Target, a RelE/ParE family toxin from a type II toxin-antitoxin system of a Hyphomicrobiales bacterium: MKVVLHPGVRSDLESILEWLASERPAAIEPLLRHIDEAIARLSAWPGVAPPVEFGSDIRVVALTRHPYRIFYRVARDAIQILHIRHTSRAPWEGGR

Starting antibody Fv: VH: QVQLQESGPGLVKPSETLSLTCTVSGGISDSLATAYGWIRQPPGKGLEWIGSIFADGITQYNPSLKSRVTISVDTSKNQFSLKMNSMTAADTAVYYCARENLPPNFLLPEEEDDDRIYWGQGTLVTVSS VL: QSALTQPPSVSGAPGQRVAISCTGSSANIGAGNYVHWYQQLPRTAPKLLIYGNTNRPSGVPDRFSGSQSGTSASLVITGLQPEDEADYFCQSRDNDERRIVFGTGTKVTVL

Predicted complex (target, then binder):
């Protein structure tokens, strides 16, 4: 299926990469590669991850080697990647 | 470089369960983009995908076979396996294991990769009394 | 519907050009899913010939080329050689059935 990266992904990645460039620059390329691999899997098998909550059209996949999750939606002919967020901090969304 | 080797019985009785193992030289990759699959080919006929598995145990099955197929992976033994229940003469085929690398090219530049898809040598499984 | 359609056979003399079609649907090739091509010599495992519609792995001669348009793909062999006599099949992914699908296969005969 086609993959569409939502503008929120760019914003999320800019924030993550700014922090890593300061704190753990060697983790940048492995993280980007792991995200690319996850998106490739979702493009081939879009329905493998659970929805964020019952009845939601938004699905979440956790990265196995990094403390991040990918939020996505399966549209008619495309996978829309919505956000990439850190897993272990305050609740995601809107600064909670 | 990467080599895949099927192992298991060449003869299975009707109604019994087929059990095959594929050993992957160099090990099972934990890349999210690497899938391991089973494909079969009846003599003189075409290819049929049975199912695929990733190192984390996520599976996808051919819907027409799903009710009687289980694929599993053991990363510590560098192996993945196929079990197929209720075998009949129609299941007589060469069974192949395979490895596929999906192209990860959304954030990073796509690179050419000669190791895109590898097939094992295949093993003939005959269902006969 | 679960298989990609290929002609059963094609033939050509050495040095000639042959083309093999792979016809799918809007659920597979027409959805933008990649097409891969395999060569299968008698009594051997399939060998990857073309991946991602057009790409040749190392060791595959440039006389083999792939293309995709609409709901169909094509494999072209130029400069046909006796060792090209084999079965050829395409492969893609079907979004509606959520499965990998193979072509019906084409036997290439070198005259």
């Amino acid at each position: 299926m086609k993959v569409v990266l939502h503008p929120g992904v760019r914003s999320d990645l800019e924030s993550i990469l700014e922090w890593l460039a300061s704190e753990r620059p060697a983790a940048i390329e492995p993280l980007l590669r792991h995200i690319d691999e996850a998106i490739a899997r979702l493009s081939a098998w879009p329905g493998v991850a659970p929805p964020v909550e019952f009845g939601s059209d938004i699905r979440v996949v956790a990265l196995t080697r990094h403390p991040y999750r990918i939020f996505y939606r399966v549209a008619r002919d495309a996978i829309q990647i919505l956000h990439i967020r850190h897993t272990s901090r305050a609740p995601w969304e809107g600064g909670r | 470089q990467v080599q895949l080797q099927e192992s298991g019985p060449g003869l299975v009785k009707p109604s019994e369960t087929l059990s095959l193992t594929c050993t992957v030289s160099g090990g099972i990759s934990d890349s999210l983009a690497t899938a391991y699959g089973w494909i079969r080919q009846p003599p003189g006929k075409g290819l049929e995908w049975i199912g695929s598995i990733f190192a984390d145990g996520i599976t996808q099955y051919n819907p027409s076979l799903k009710s009687r197929v289980t694929i599993s992976v053991d990363t510590s033994k560098n192996q993945f396996s196929l079990k197929m229940n209720s075998m009949t003469a129609a299941d007589t085929a060469v069974y192949y294991c395979a490895r596929e690398n999906l192209p990860p090219n959304f954030l990073l530049p796509e690179e050419e990769d000669d190791d895109r898809i590898y097939w094992g040598q295949g093993t003939l499984v005959t269902v006969s009394s | 519907q679960s298989a990609l359609t290929q002609p059963p056979s094609v033939s050509g003399a050495p040095g000639q050009r042959v083309a093999i079609s792979c016809t799918g649907s809007s659920a597979n090739i027409g959805a933008g899913n990649y097409v891969h091509w395999y060569q299968q010599l008698p009594r051997t495992a399939p060998k990857l010939l073309i991946y991602g519609n057009t790409n040749r792995p190392s060791g595959v001669p440039d006389r083999f080329s792939g293309s995709q348009s609409g709901t169909s793909a094509s494999l072209v062999i130029t400069g046909l050689q006796p060792e090209d006599e084999a079965d050829y099949f395409c492969q893609s992914r079907d979004n509606d059935e959520r499965r990998i699908v193979f072509g019906t296969g084409t036997k290439v005969t070198v005259l």

The site centers on a target helix running through L32, D36, E37, A40 and R41, followed by a loop carrying W45 and V48. The target's N-terminus and R65 also take part. Residues are numbered sequentially along each chain. All structures and effects on binding here are computed from a model's view of the interface, not measured.

## Step 1: CDR-H2 and CDR-H3

Heavy-chain F54T/F106W makes the antibody far less likely to bind, by the model. In the parent sequence, heavy-chain F54 rests on target R41 and W45, and heavy-chain F106 on target V3, I39 and A40. The mutant cannot be placed reliably, so the cause is unclear.

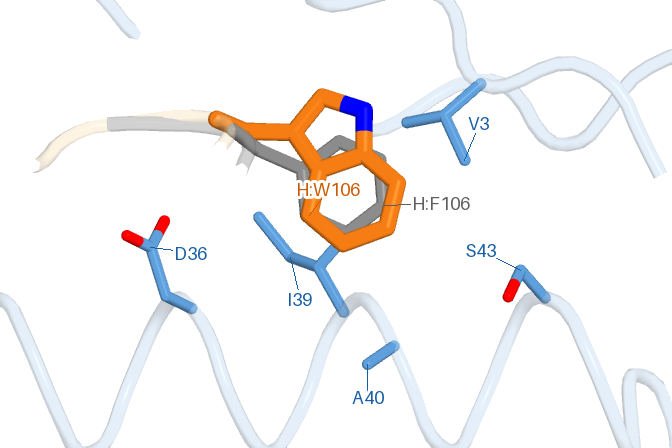
Heavy-chain F106W near target V3, I39 and A40, with the old side chain gray, the new one orange and target residues blue. Throughout, dashed lines are the polar contacts of just the one model drawn; the text counts only contacts that most of the models share.

## Step 2: CDR-H2 and CDR-L3

With heavy-chain I58V and light-chain R93K, predicted binding is about the same. The shorter valine only grazes target V48, while lysine keeps arginine's packing against target A44 and W45. The parent sequence stays.

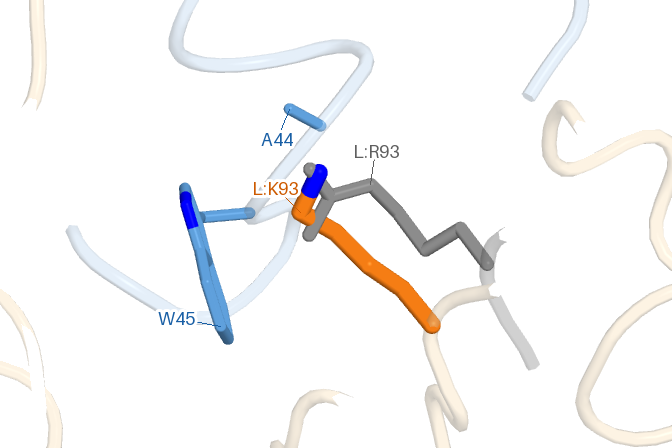
Light-chain R93K beside target A44 and W45.

## Step 3: CDR-H3 and CDR-L3

The model finds heavy-chain F106Y with light-chain R98E more likely to bind, and both carry forward. Tyrosine preserves the ring's packing and the backbone hydrogen bond to target D36. The glutamate merely brushes target W45, but heavy-chain W49 and light-chain I100 now pack there. Neither mutation can be credited alone.

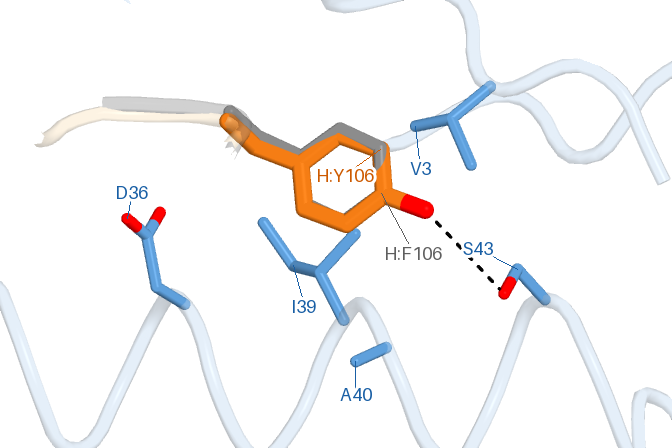
Heavy-chain F106Y among target V3, D36, I39 and A40.

## Step 4: CDR-H2 and CDR-H3

Heavy-chain D56N/P104S is predicted to be much less likely to bind. Neutral asparagine gives up the salt bridge to target R41, and some packing on target W45 disappears. Serine still touches target D36 and E37 and adds a backbone hydrogen bond to target R33, so the lost charge pair is a plausible cause.

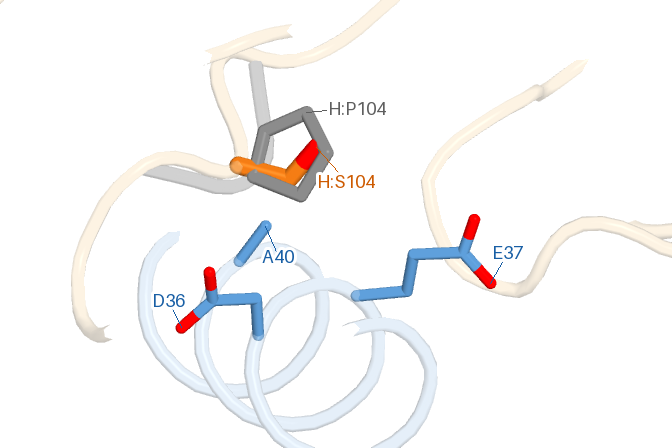
Heavy-chain P104S near target D36, E37 and A40.

## Step 5: CDR-H3

Heavy-chain Y106T/L108K lowers the modelled chance of binding. Small threonine loses the ring's contacts with target V3, I39 and A40. Lysine trades packing on target L32 and R33 for a salt bridge to target E29, apparently too little compensation.

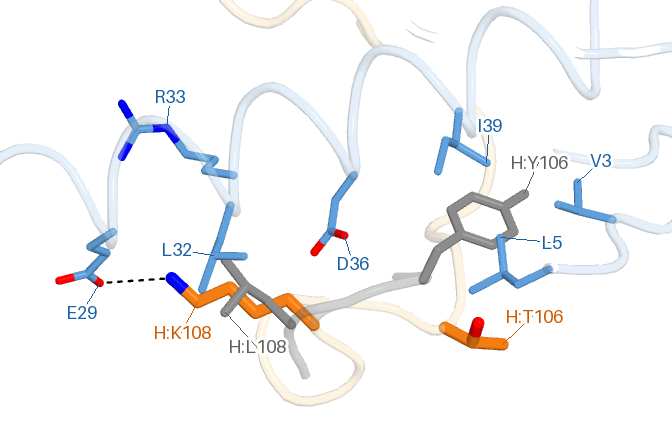
Heavy-chain Y106T/L108K with target V3, E29, L32, D36 and I39.

## Step 6: CDR-H1 and CDR-H3

By the model, heavy-chain D30W/L107K is less likely to bind. Tryptophan leans on target R65 but cannot form aspartate's salt bridge. The leucine sits against hydrophobic target L13, L32 and I35, whereas its charged replacement finds no stable contact.

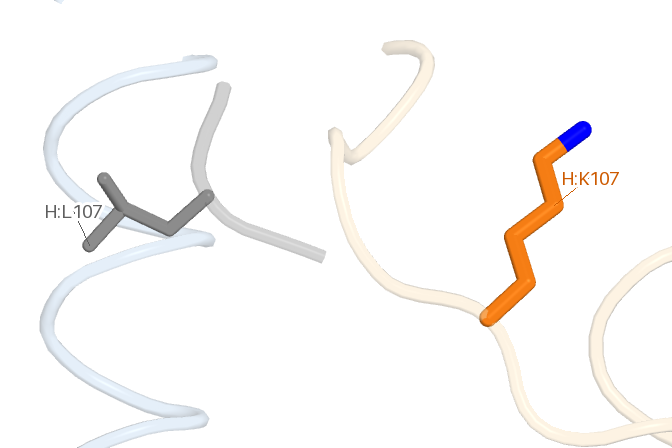
Heavy-chain L107K, with the old binder laid onto the new pose.

## Step 7: CDR-H1

Heavy-chain S31K leaves the prediction essentially unchanged and is not kept. Serine's hydrogen bond to target E37 gives way to simple packing. Despite the opposite charges, no salt bridge appears.

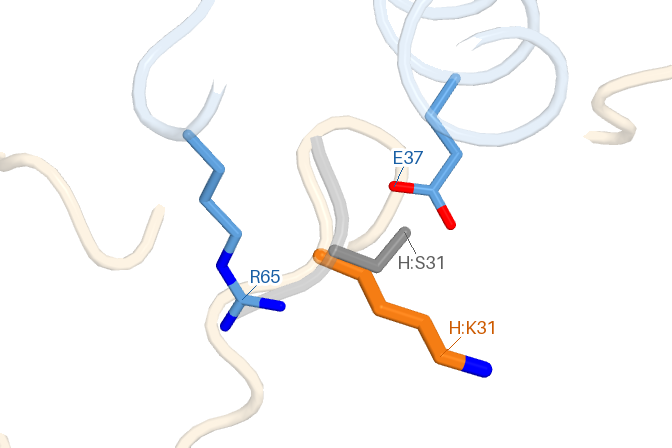
Heavy-chain S31K near target E37 and R65.

## Step 8: CDR-H2 and CDR-L3

Heavy-chain F54Y with light-chain R93L is about as likely to bind as the parent sequence, by the model. Tyrosine stays on target R41 and W45, adding a hydrogen bond to the latter. Leucine drops a hydrogen bond to the backbone of target A44 and packs on target W45 and P46. Neither is kept.

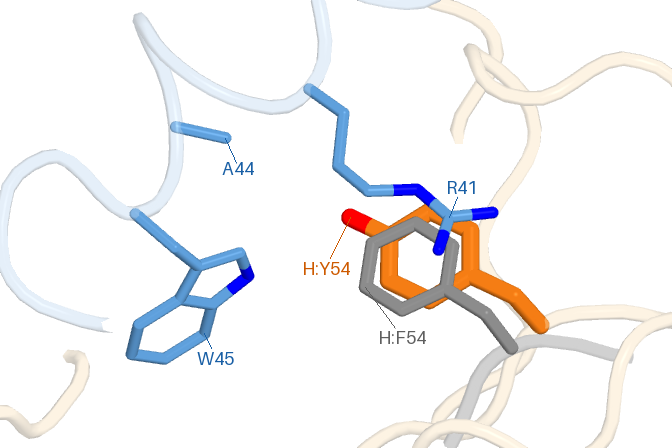
Heavy-chain F54Y beside target R41, A44 and W45.

## Step 9: CDR-H3 and CDR-L3

Pairing heavy-chain L107G with light-chain R99Y makes binding less likely in the model. Glycine has no side chain to offer the target's hydrophobic patch, and the backbone hydrogen bonds from heavy-chain positions 106 and 107 to target D36 vanish. Light-chain position 99 hardly meets the target either way, which points toward the glycine.

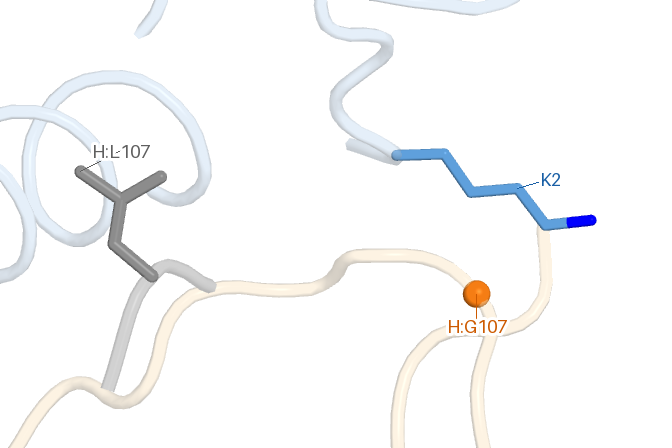
Heavy-chain L107G near target K2, with the old binder laid onto the new pose.

## Step 10: CDR-H2 and CDR-H3

For heavy-chain F54I/Y106K, the predicted likelihood of binding falls sharply. No trustworthy complex emerges to explain it. The pair does remove the rings facing target W45 and I39, and lysine would be expected to suit the nonpolar surface around the latter poorly.

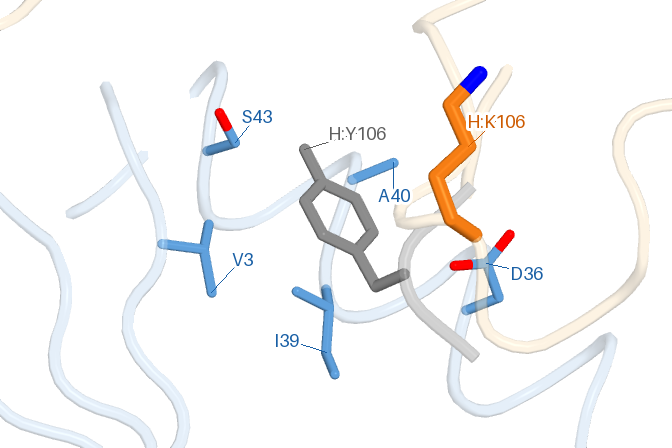
Heavy-chain Y106K near target V3, I39 and A40.

## Step 11: CDR-H3 and CDR-L1

Heavy-chain P104A with light-chain A31V is more likely to bind, by the model, and becomes the parent sequence. Alanine retains proline's packing on target D36 and E37, while the larger valine turns a glancing contact with target D77 into packing. Heavy-chain Y106 also settles against target D36. Either mutation could be responsible.

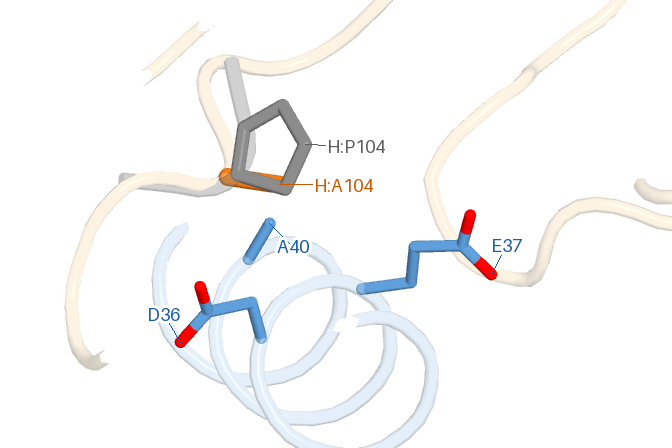
Heavy-chain P104A beside target D36, E37 and A40.

## Step 12: CDR-H3

On its own, heavy-chain L107K reduces the modelled likelihood of binding. Lysine again keeps none of leucine's contacts, and neighboring heavy-chain Y106 comes away from target V3 and I39. This suggests that the leucine helps seat the surrounding loop.

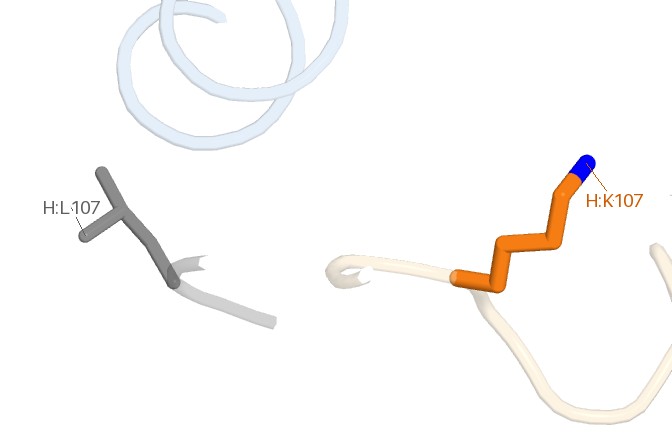
Heavy-chain L107K, with the old binder laid onto the new pose.

## Step 13: CDR-H3

Heavy-chain P103W/L108F comes out less likely to bind in the model. Tryptophan, like the proline, only skims target A40. Phenylalanine still packs on target L32 and R33 but loses the backbone hydrogen bond to target D36, and heavy-chain L107 leaves target L13. The extra bulk may displace the loop.

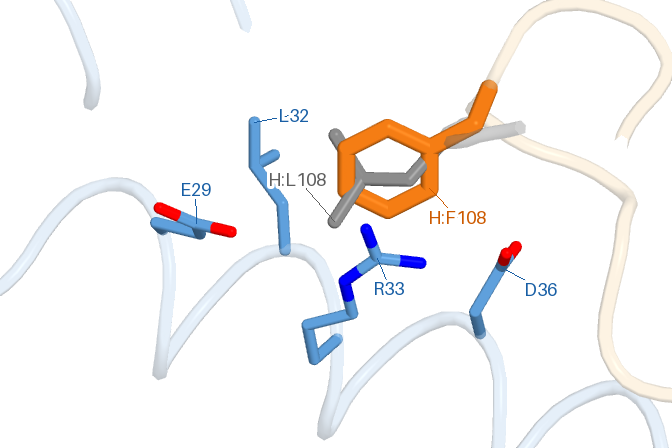
Heavy-chain L108F near target L32, R33 and D36.

## Step 14: CDR-H1

Heavy-chain D30Q/L32Y makes no real difference to predicted binding, so the parent sequence stands. Heavy-chain position 30 only grazes target R65, both before and after. Tyrosine reaches target L63 and hydrogen-bonds to target T64, but gives up leucine's packing on target H34 and a backbone hydrogen bond to target E37.

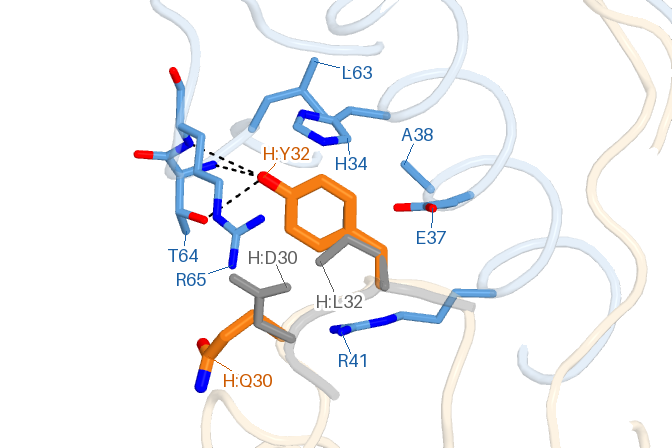
Heavy-chain D30Q/L32Y with target H34, E37, L63, T64 and R65.

## Step 15: CDR-H1 and CDR-H3

The model judges heavy-chain L32I/L107G less likely to bind. Isoleucine keeps leucine's packing but not its backbone hydrogen bonds to target E37 and R41. Glycine again abandons target L13, L32 and I35, and heavy-chain Y106 loses its hydrogen bond to target D36, echoing step 9.

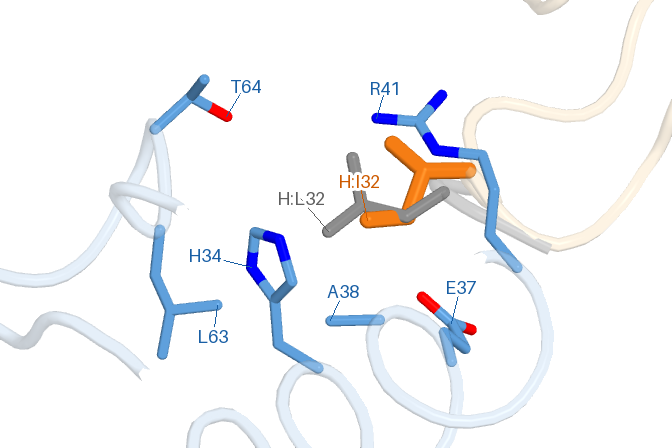
Heavy-chain L32I among target H34, E37, A38 and R41.

## Step 16: CDR-H3 and CDR-L3

Heavy-chain L107W with light-chain R93K holds predicted binding roughly level and is not adopted. Tryptophan packs on target L5, L13 and L32 and preserves the backbone hydrogen bond to target D36, while lysine stays on target A44 and W45. Heavy-chain position 107 seems to need hydrophobic bulk more than leucine specifically.

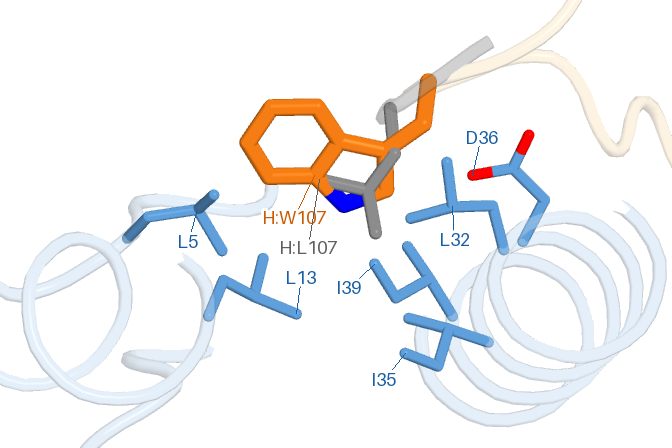
Heavy-chain L107W among target L5, L13, L32 and D36.

## Step 17: CDR-H2

Heavy-chain Q60F is more likely to bind, by the model, and is kept. Glutamine packs only on target W45, whereas phenylalanine also reaches target V48. A nonpolar ring probably suits these hydrophobic side chains better than a polar amide does.

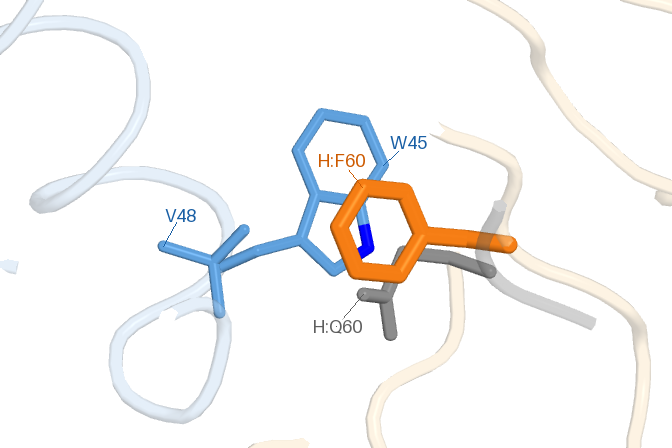
Heavy-chain Q60F beside target W45 and V48.

## Step 18: CDR-H1 and CDR-H3

With heavy-chain D30P/Y106P, the modelled chance of binding drops. The first proline forfeits the salt bridge and backbone hydrogen bond to target R65. The second trades tyrosine's broad packing for contact with target L5 and, having no backbone NH, cannot donate a hydrogen bond to target D36.

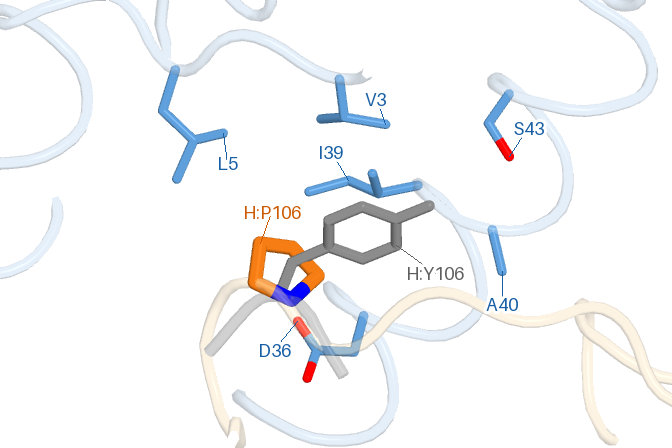
Heavy-chain Y106P near target V3, L5, D36 and I39.

## What this target wants

The best design comes from step 17 and is far more likely to bind than the start, by the model. It carries heavy-chain Q60F/P104A/F106Y and light-chain A31V/R98E.

Final sequence: VH: QVQLQESGPGLVKPSETLSLTCTVSGGISDSLATAYGWIRQPPGKGLEWIGSIFADGITFYNPSLKSRVTISVDTSKNQFSLKMNSMTAADTAVYYCARENLPANYLLPEEEDDDRIYWGQGTLVTVSS VL: QSALTQPPSVSGAPGQRVAISCTGSSANIGVGNYVHWYQQLPRTAPKLLIYGNTNRPSGVPDRFSGSQSGTSASLVITGLQPEDEADYFCQSRDNDEERIVFGTGTKVTVL

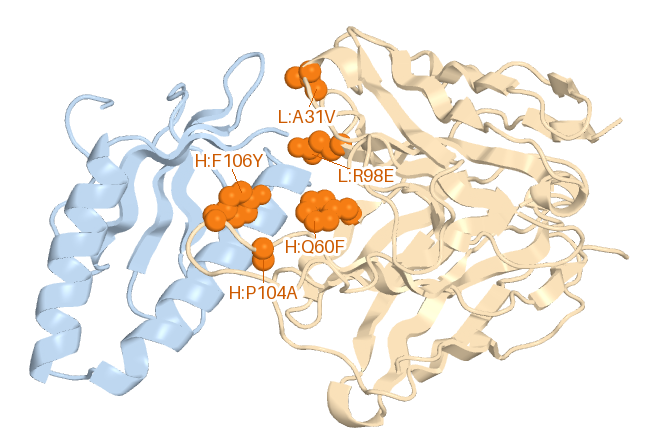
The final complex, with the target pale blue, the binder pale orange and side chains that differ from the start as orange spheres.

The predictions favor a hydrophobic CDR-H3 tip whose backbone, at heavy-chain positions 106 to 108, hydrogen-bonds to target D36. They favor tyrosine or phenylalanine at heavy-chain 106 against target V3, I39 and A40, leucine or tryptophan at 107 against target L13 and L32, and leucine at 108.

In CDR-H2, the model prefers phenylalanine at heavy-chain 60 over target W45 and V48. Keeping a ring at heavy-chain 54 and the aspartate at 56 opposite target R41 also looks wise, though that evidence comes from paired mutations. Heavy-chain 31 and light-chain 93 appear more forgiving.

The predictions argue against lysine or glycine at heavy-chain 107 and, less directly, against losing the ring at 106 or adding bulk that pulls this loop away from target D36.